The target is a DUF6894 domain-containing protein from Neorhizobium.

Target sequence: MQRFFFHINFTGKFITALEGVEFADLDAARNSALRAIRELAADSLAARAKFTLRSARICSEKGEVLAEIFVPEAIREMIPVDLL

Starting minibinder: PPAANLTPEERRIVERFMELVSEMMSPEDARYFREYMRSDEFRRFLARMVENGDGNDEEAMAEFVEEILREVRAARRFRRYIRERRRRRRRRRA

Here is the predicted structure of the unmutated complex.
Amino acid sequence: MQRFFFHINFTGKFITALEGVEFADLDAARNSALRAIRELAADSLAARAKFTLRSARICSEKGEVLAEIFVPEAIREMIPVDLL
Amino acid sequence: PPAANLTPEERRIVERFMELVSEMMSPEDARYFREYMRSDEFRRFLARMVENGDGNDEEAMAEFVEEILREVRAARRFRRYIRERRRRRRRRRA
Repeated sequence: MQRFFFHINFTGKFITALEGVEFADLDAARNSALRAIRELAADSLAARAKFTLRSARICSEKGEVLAEIFVPEAIREMIPVDLL
Repeated sequence: PPAANLTPEERRIVERFMELVSEMMSPEDARYFREYMRSDEFRRFLARMVENGDGNDEEAMAEFVEEILREVRAARRFRRYIRERRRRRRRRRA
């Protein structure tokens, strides 16, 4: 189990996570971020609200950037072709 | 804390900002709000509110608070989605 910090990059704003979350490895953390981005996008669509999220940045406890998941990548991968 | 040399006008604006957001603040959100209040974006907002003085400060503040709350709430939901390993509704095997 490894601790990961998920910072959130909005248009013009960067919100840091003050607490980490444990996952088995980086792949598990990345998959969780992809799912969370999908959930946020669905929330915004349902509420007809602005969606200003740009990316989720996954960092180690030491602050090293381990991955960054950008919204277009996350949404494209999860949208069935027939919905495009 | 916010900028060290707040004027009385700036302090009033910060107080109104905190009143509008406090109903929704959790301890987790409070940490993010404190850090956000040190940001250049928030400082520019304060400067703009002081310069305008009156007329649009109610609307401008409400719009600004709405945007910040939307993003802070999204950040909280993101963290909740990240932490939730249990399904909220379990899929059943056929």

Every structure and every change in binding here is a prediction, not a measurement.

## Step 1: E41Q and E71N

Problem: If E41Q and E71N were the only changes to the starting binder, would binding remain the same?

Solution: No, it is predicted to decrease. Both glutamates form salt bridges with target K13, and the neutral amides lose them. Q41 finds target F14 instead, while N71 keeps its contacts with target F10 and T52. Lost charge pairing is a plausible cause, though neither mutation is isolated. The starting binder remains the working design.

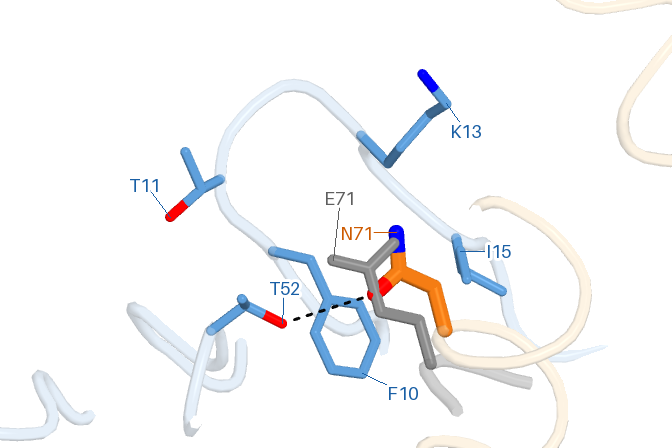
E71N near target F10, K13 and T52, with the old side chain gray, the new one orange and target residues blue. Throughout, dashed lines are the polar contacts of just the one model drawn; the discussion ignores those that don't recur across predictions.

## Step 2: R77Y and F78Y

Problem: What binding outcome should we expect from R77Y with F78Y?

Solution: Binding is likely to be greatly impaired, and the pair is dropped. In the binder's fourth helix, R77 pairs with target D43, while F78 sits among target F6, I8, A33, A36, L40 and A56. A tyrosine hydroxyl may suit that hydrophobic pocket poorly, but the mutant cannot be placed reliably enough to tell.

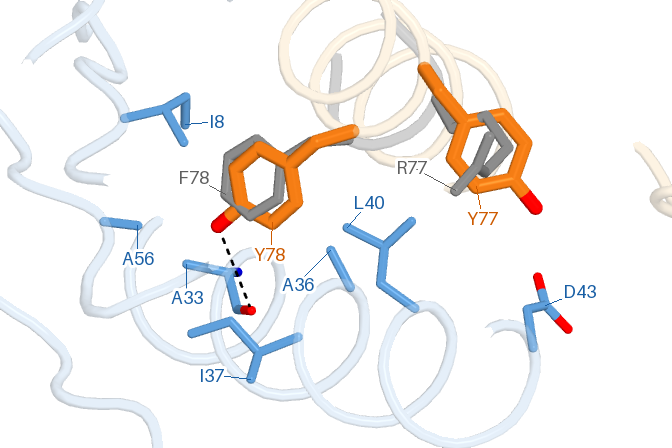
F78Y and R77Y with target I8, A36, L40 and D43.

## Step 3: R79Q

Problem: What does R79Q do to affinity for the target?

Solution: It leaves predicted affinity about unchanged. R79 has no stable partner on the target, whereas glutamine hydrogen-bonds to the backbone of target F6. An added hydrogen bond need not pay, perhaps because both partners give up bonds to water. The working design keeps R79.

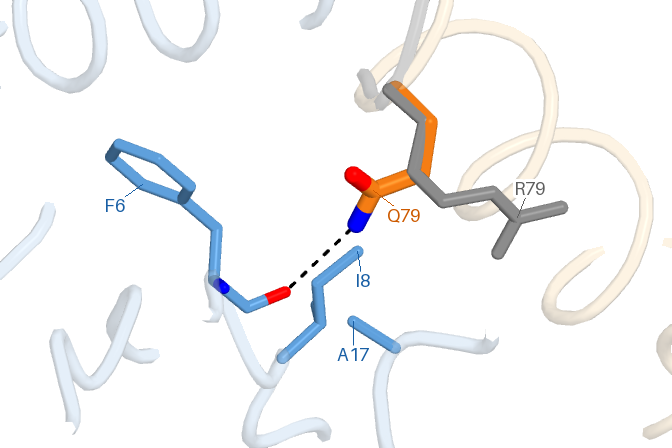
R79Q with target F6, I8 and A17.

## Step 4: Y32L and R77H

Problem: Do Y32L and R77H strengthen the binder's hold on the target?

Solution: No, modelled binding gets weaker, and neither is kept. Y32, in the binder's second helix, rests against target I15, and binder R77 reaches target L40 and D43. The shorter replacements may fall short of those partners, but their positions are too uncertain to show it.

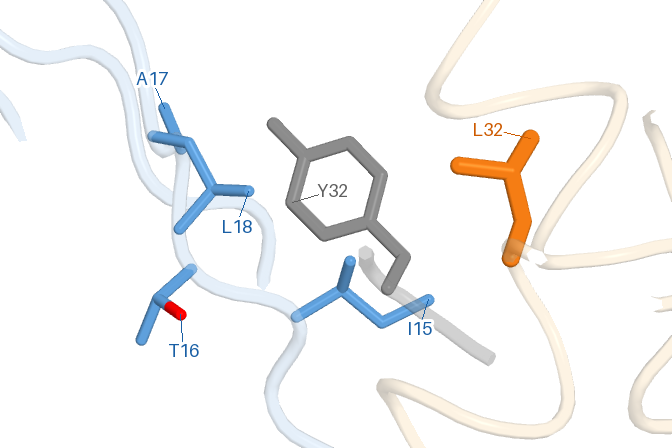
Y32L beside target I15, A17 and L18.

## Step 5: E67R and E71L

Problem: If only E67R and E71L distinguished a variant from the working design, would binding stay the same?

Solution: No, it is predicted to fall sharply, so both glutamates stay. They pair with target K13 from the fourth helix. Reversing one charge and removing the other probably makes this face unwelcoming to lysine, although there is no dependable model of the new contacts.

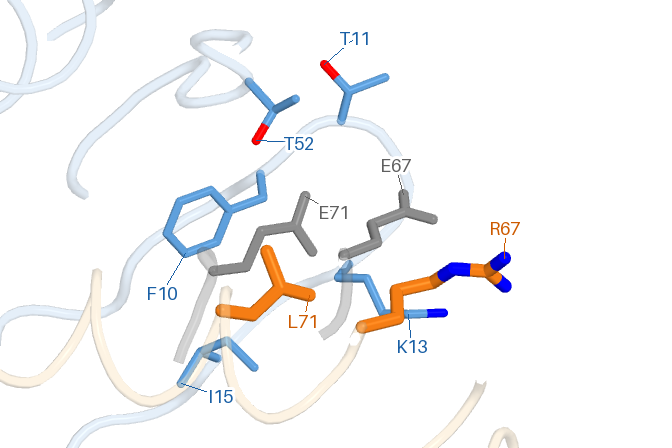
E71L and E67R near target F10, K13 and T52.

## Step 6: R31M and R77A

Problem: How should R31M with R77A compare with the working design?

Solution: Binding is likely comparable, and the pair is not adopted. Binder M31 loses the arginine's contact with target L18. Binder A77 only grazes target L40 and cannot pair with target D43. That salt bridge therefore looks dispensable, which cautions against blaming its loss for steps 2 and 4.

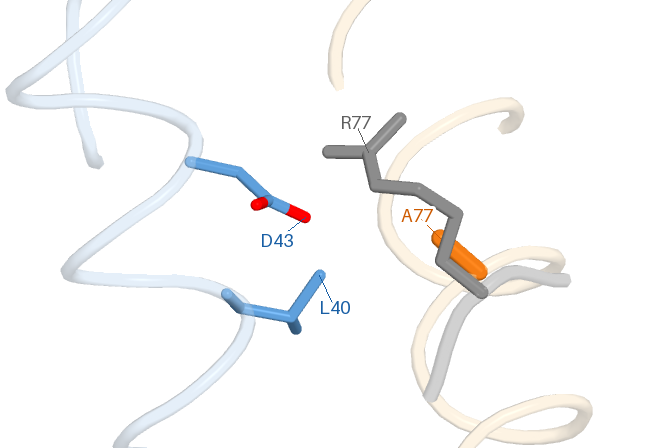
R77A with target L40 and D43.

## Step 7: R77N and F78I

Problem: What happens to affinity with R77N and F78I?

Solution: Computed affinity drops, and the pair is discarded. No trustworthy bound arrangement emerges. Since the binder has just tolerated losing R77, suspicion falls on isoleucine, whose branched shape may fit the target's pocket less well than a flat ring. An effect of asparagine remains possible.

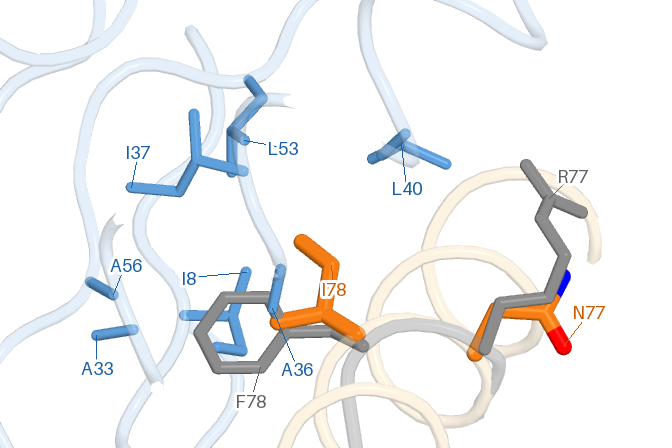
F78I and R77N with target I8, A36, I37 and L40.

## Step 8: E28R and R85N

Problem: Do E28R and R85N tighten the binder's grip?

Solution: No, predicted binding stays roughly where it was. Binder position 28 makes no lasting contact either way. In the binder's tail, R85 only brushes target E22 and F23, whereas N85 meets target R35 and hydrogen-bonds to the backbone of target S32. Losses elsewhere, including binder E41's salt bridge, may offset this. Neither mutation is retained.

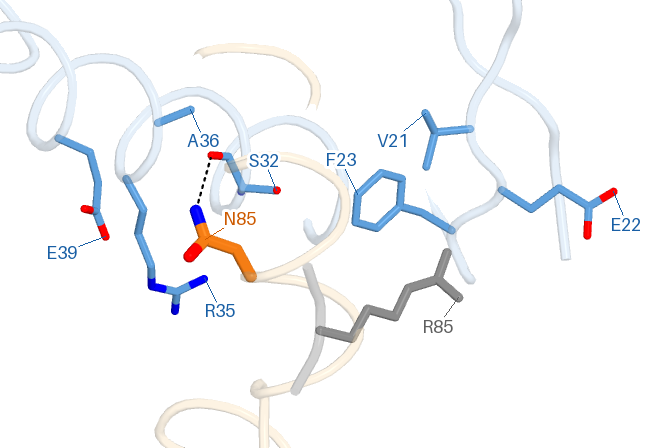
R85N near target E22, F23, S32 and R35.

## Step 9: E41S and I82V

Problem: With E41S and I82V as the only differences, would binding remain the same?

Solution: Yes, it is expected to stay about the same, and the working design stands. Binder S41 gives up the salt bridge to target K13. Binder V82 still touches target F6, V21 and F23, but no longer A33 or A36. Neither the charge at 41 nor the full bulk at 82 appears essential.

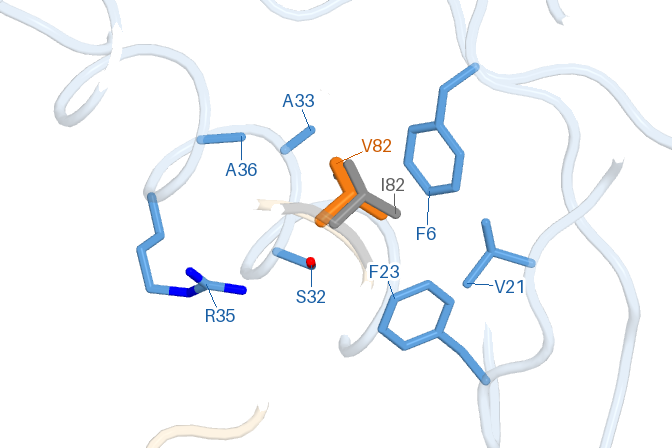
I82V among target F6, V21, F23 and S32.

## Step 10: F78L

Problem: What is the expected outcome of F78L?

Solution: Binding is likely comparable, and F78 stays. Leucine keeps target I8, A36 and L40, and trades target F6, A33 and A56 for I37 and L53. The pocket seems to accept a nonaromatic hydrophobic side chain. Binder R77 also loses its salt bridge, again with no evident net cost.

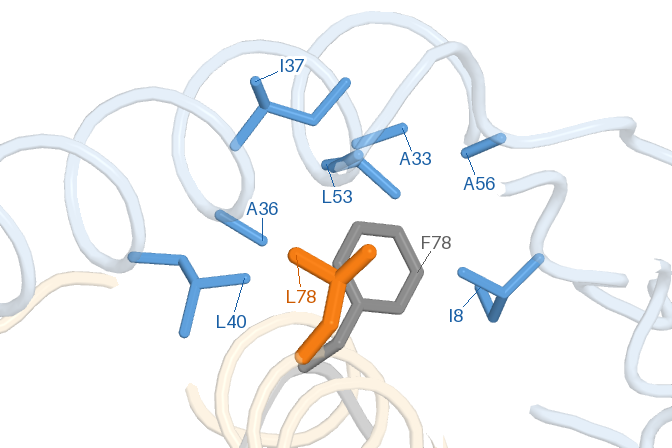
F78L among target I8, A36, I37, L40 and L53.

## Step 11: R31H

Problem: What does R31H do to affinity?

Solution: It leaves modelled affinity essentially unchanged. Histidine lies against target L18 as arginine does, suggesting that this contact from the second helix does not require a long, charged side chain. The working design keeps R31.

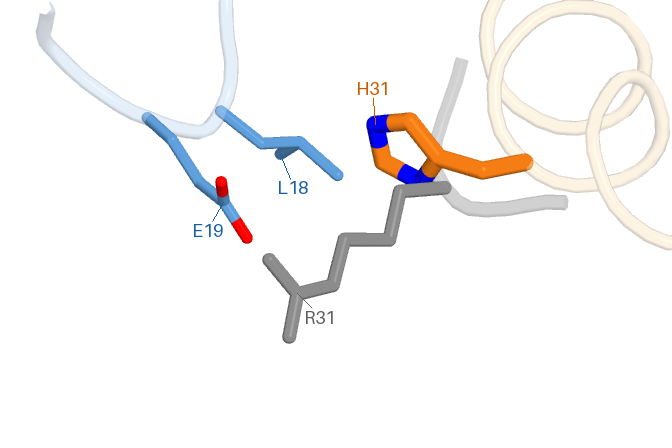
R31H beside target L18 and E19.

## Step 12: A74F and R85I

Problem: Do A74F and R85I make the binder hold on more firmly?

Solution: No, predicted binding gets much weaker, and both are dropped. Binder A74 already sits against target F10, so a phenyl ring may have no room there, while binder R85 makes only glancing contact. Crowding remains a guess, because two residues change and the mutant's placement is uncertain.

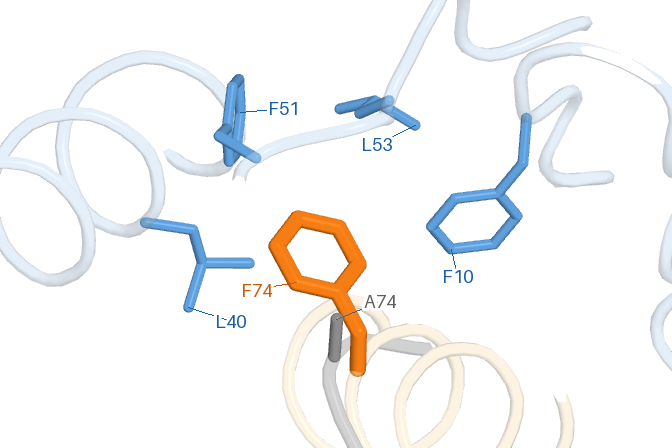
A74F with target F10, L40, F51 and L53.

## Step 13: E23P and R79Q

Problem: If E23P and R79Q were the only differences, would binding be unchanged?

Solution: No, it is predicted to increase, and both enter the working design. Binder Q79 again bonds to the backbone of target F6, while binder E41 exchanges its salt bridge with target K13 for packing and a backbone hydrogen bond at target F14.

R79Q alone makes little difference in step 3, so E23P seems to matter, by itself or in combination. Yet position 23, in the binder's first helix, has no persistent target contact before or after. Proline may act by altering the binder's shape, but the contacts do not settle this.

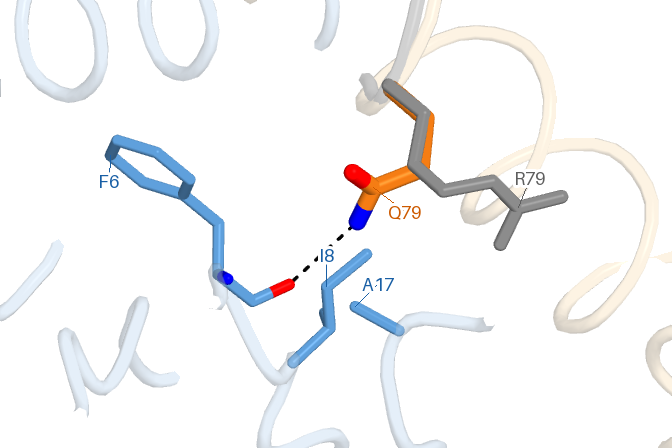
R79Q near target F6, I8 and A17.

## Step 14: R31S and A75G

Problem: What should we expect from R31S and A75G, relative to the new working design?

Solution: Binding is likely impaired, so neither is kept. Binder R31 now pairs with target E19 as well as touching target L18; serine loses the first and scarcely reaches the second. Binder G75 loses alanine's contact with target I15, and glycine may also loosen the helix. Either mutation could contribute.

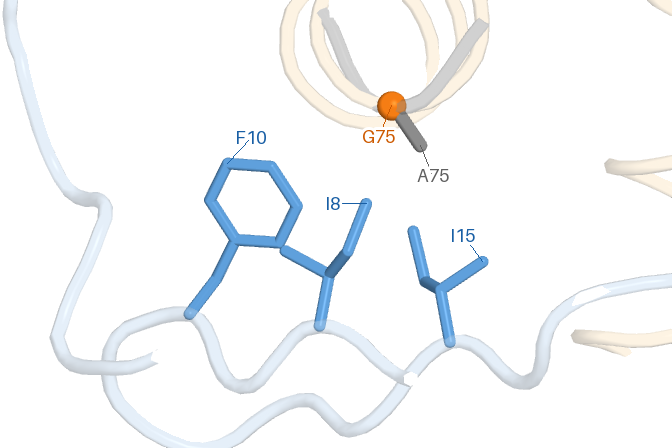
A75G with target I8, F10 and I15.

## Step 15: Y36I and E71Y

Problem: How does affinity respond to Y36I and E71Y?

Solution: Predicted affinity goes down, and the pair is set aside. Binder Y36 lies against target K13, a contact that isoleucine loses. Binder Y71 touches target F10 and K13 but lacks glutamate's salt bridge to that lysine and its hydrogen bond to target T52. The ring apparently cannot make up for these combined losses.

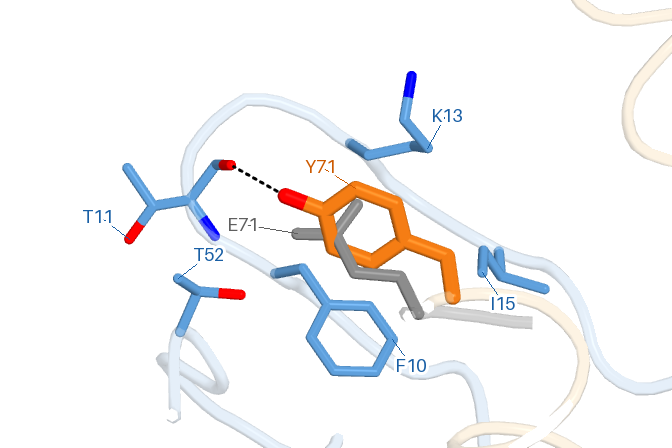
E71Y near target F10, K13 and T52.

## Step 16: E71I and R88Y

Problem: Do E71I and R88Y strengthen binding?

Solution: No, computed binding weakens, and the working design is unchanged. Binder position 88 has no settled contact in either form. Binder I71 touches target F10, K13 and I15 but forfeits the salt bridge and hydrogen bond. Every variant replacing E71 has fared worse, which suggests its carboxylate matters, although each carries a second mutation.

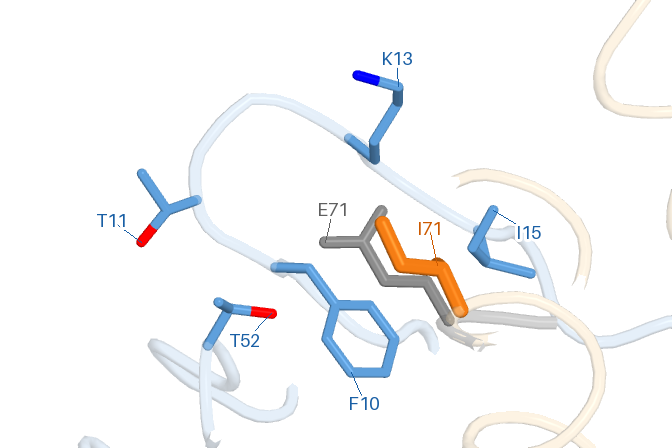
E71I with target F10, K13, I15 and T52.

## Step 17: E41Q

Problem: If E41Q were the sole difference from the working design, would binding remain the same?

Solution: No, it is predicted to increase, and E41Q is carried forward. From the binder's third helix, both side chains touch target K13 and F14 and hydrogen-bond to the F14 backbone, so the contacts alone do not explain the gain. With this position's salt bridge already gone, a neutral amide may be cheaper to withdraw from water. The same mutation appears in step 1, but in a different background and alongside E71N.

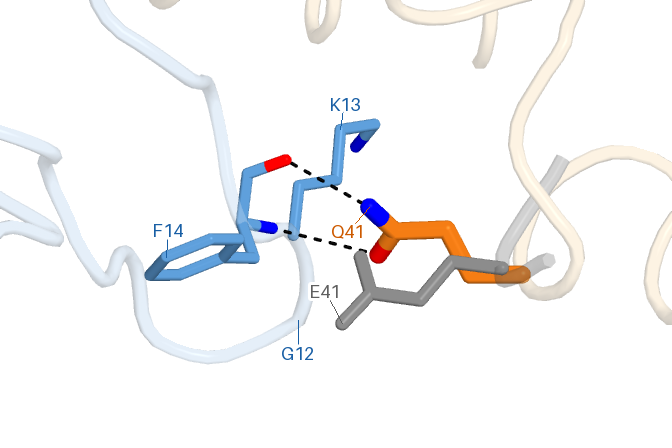
E41Q beside target G12, K13 and F14.

## Step 18: I68L and I82A

Problem: What binding outcome do we expect from I68L with I82A?

Solution: Binding is likely improved, and both join the working design. Binder L68 preserves the contact with target K13. Binder A82 keeps target F6 and a backbone hydrogen bond to target S32, but sheds its other packing. Elsewhere, binder Y32 gains contacts with target I15 and L18, and binder R31 regains target E19. A smaller residue at 82 might let the binder settle differently, but neither mutation can claim the credit alone.

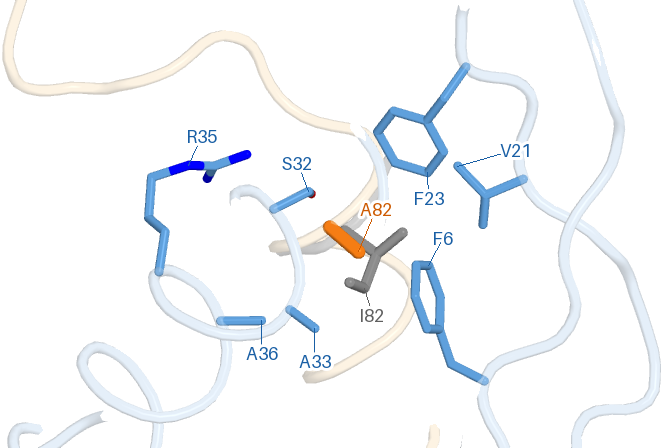
I82A among target F6, V21, F23 and S32.

## Step 19: R83A

Problem: What does R83A do to affinity for the target?

Solution: It leaves predicted affinity about where it was, and R83 stays. Alanine still touches target V21 but loses the hydrogen bond to the backbone of target G20, while binder Q79 switches backbone partners from target F6 to E19. These polar contacts appear fairly adaptable.

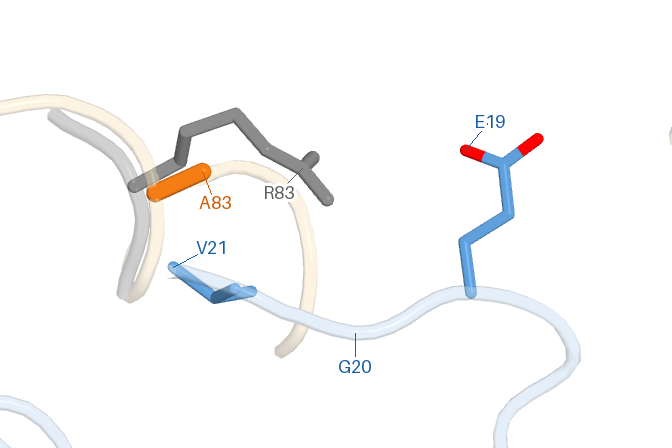
R83A beside target E19, G20 and V21.

## What the target asks of a binder

The best design comes from step 18 and carries E23P, E41Q, I68L, R79Q and I82A. It is predicted to bind far better than the starting binder, with a confidently modelled interface.

Final sequence: PPAANLTPEERRIVERFMELVSPMMSPEDARYFREYMRSDQFRRFLARMVENGDGNDEEAMAEFVEELLREVRAARRFQRYARERRRRRRRRRA

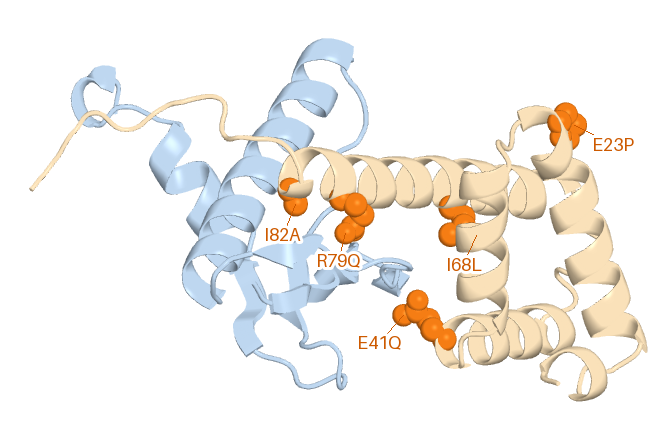
The final complex, with the target pale blue, the binder pale orange and side chains that differ from the start as orange spheres.

The predictions favor an interface carried by the binder's fourth helix. Position 78 suits phenylalanine or leucine, filling the pocket around target I8, A36 and L40. Alanines at binder positions 74 and 75 fit closely against target F10, and alanine suffices at 82. Target K13 is best met by binder glutamates at 67 and especially 71, with binder Y36, F64 and L68 packed around it.

Around this core, the models favor glutamine at binder position 41, bonding to the backbone of target F14, and binder P23 together with Q79. Binder Y32 covers target I15 and L18, while the binder's arginines at 77 and 83 appear replaceable by alanine.

The predictions argue against removing the binder's negative charge at 67 and 71, putting tyrosine or isoleucine at 78, adding bulk at 74, using glycine at 75, or trading the tyrosines at 32 and 36 for aliphatic residues. Each of these warnings rests on paired mutations, so the blame on any one position remains an inference.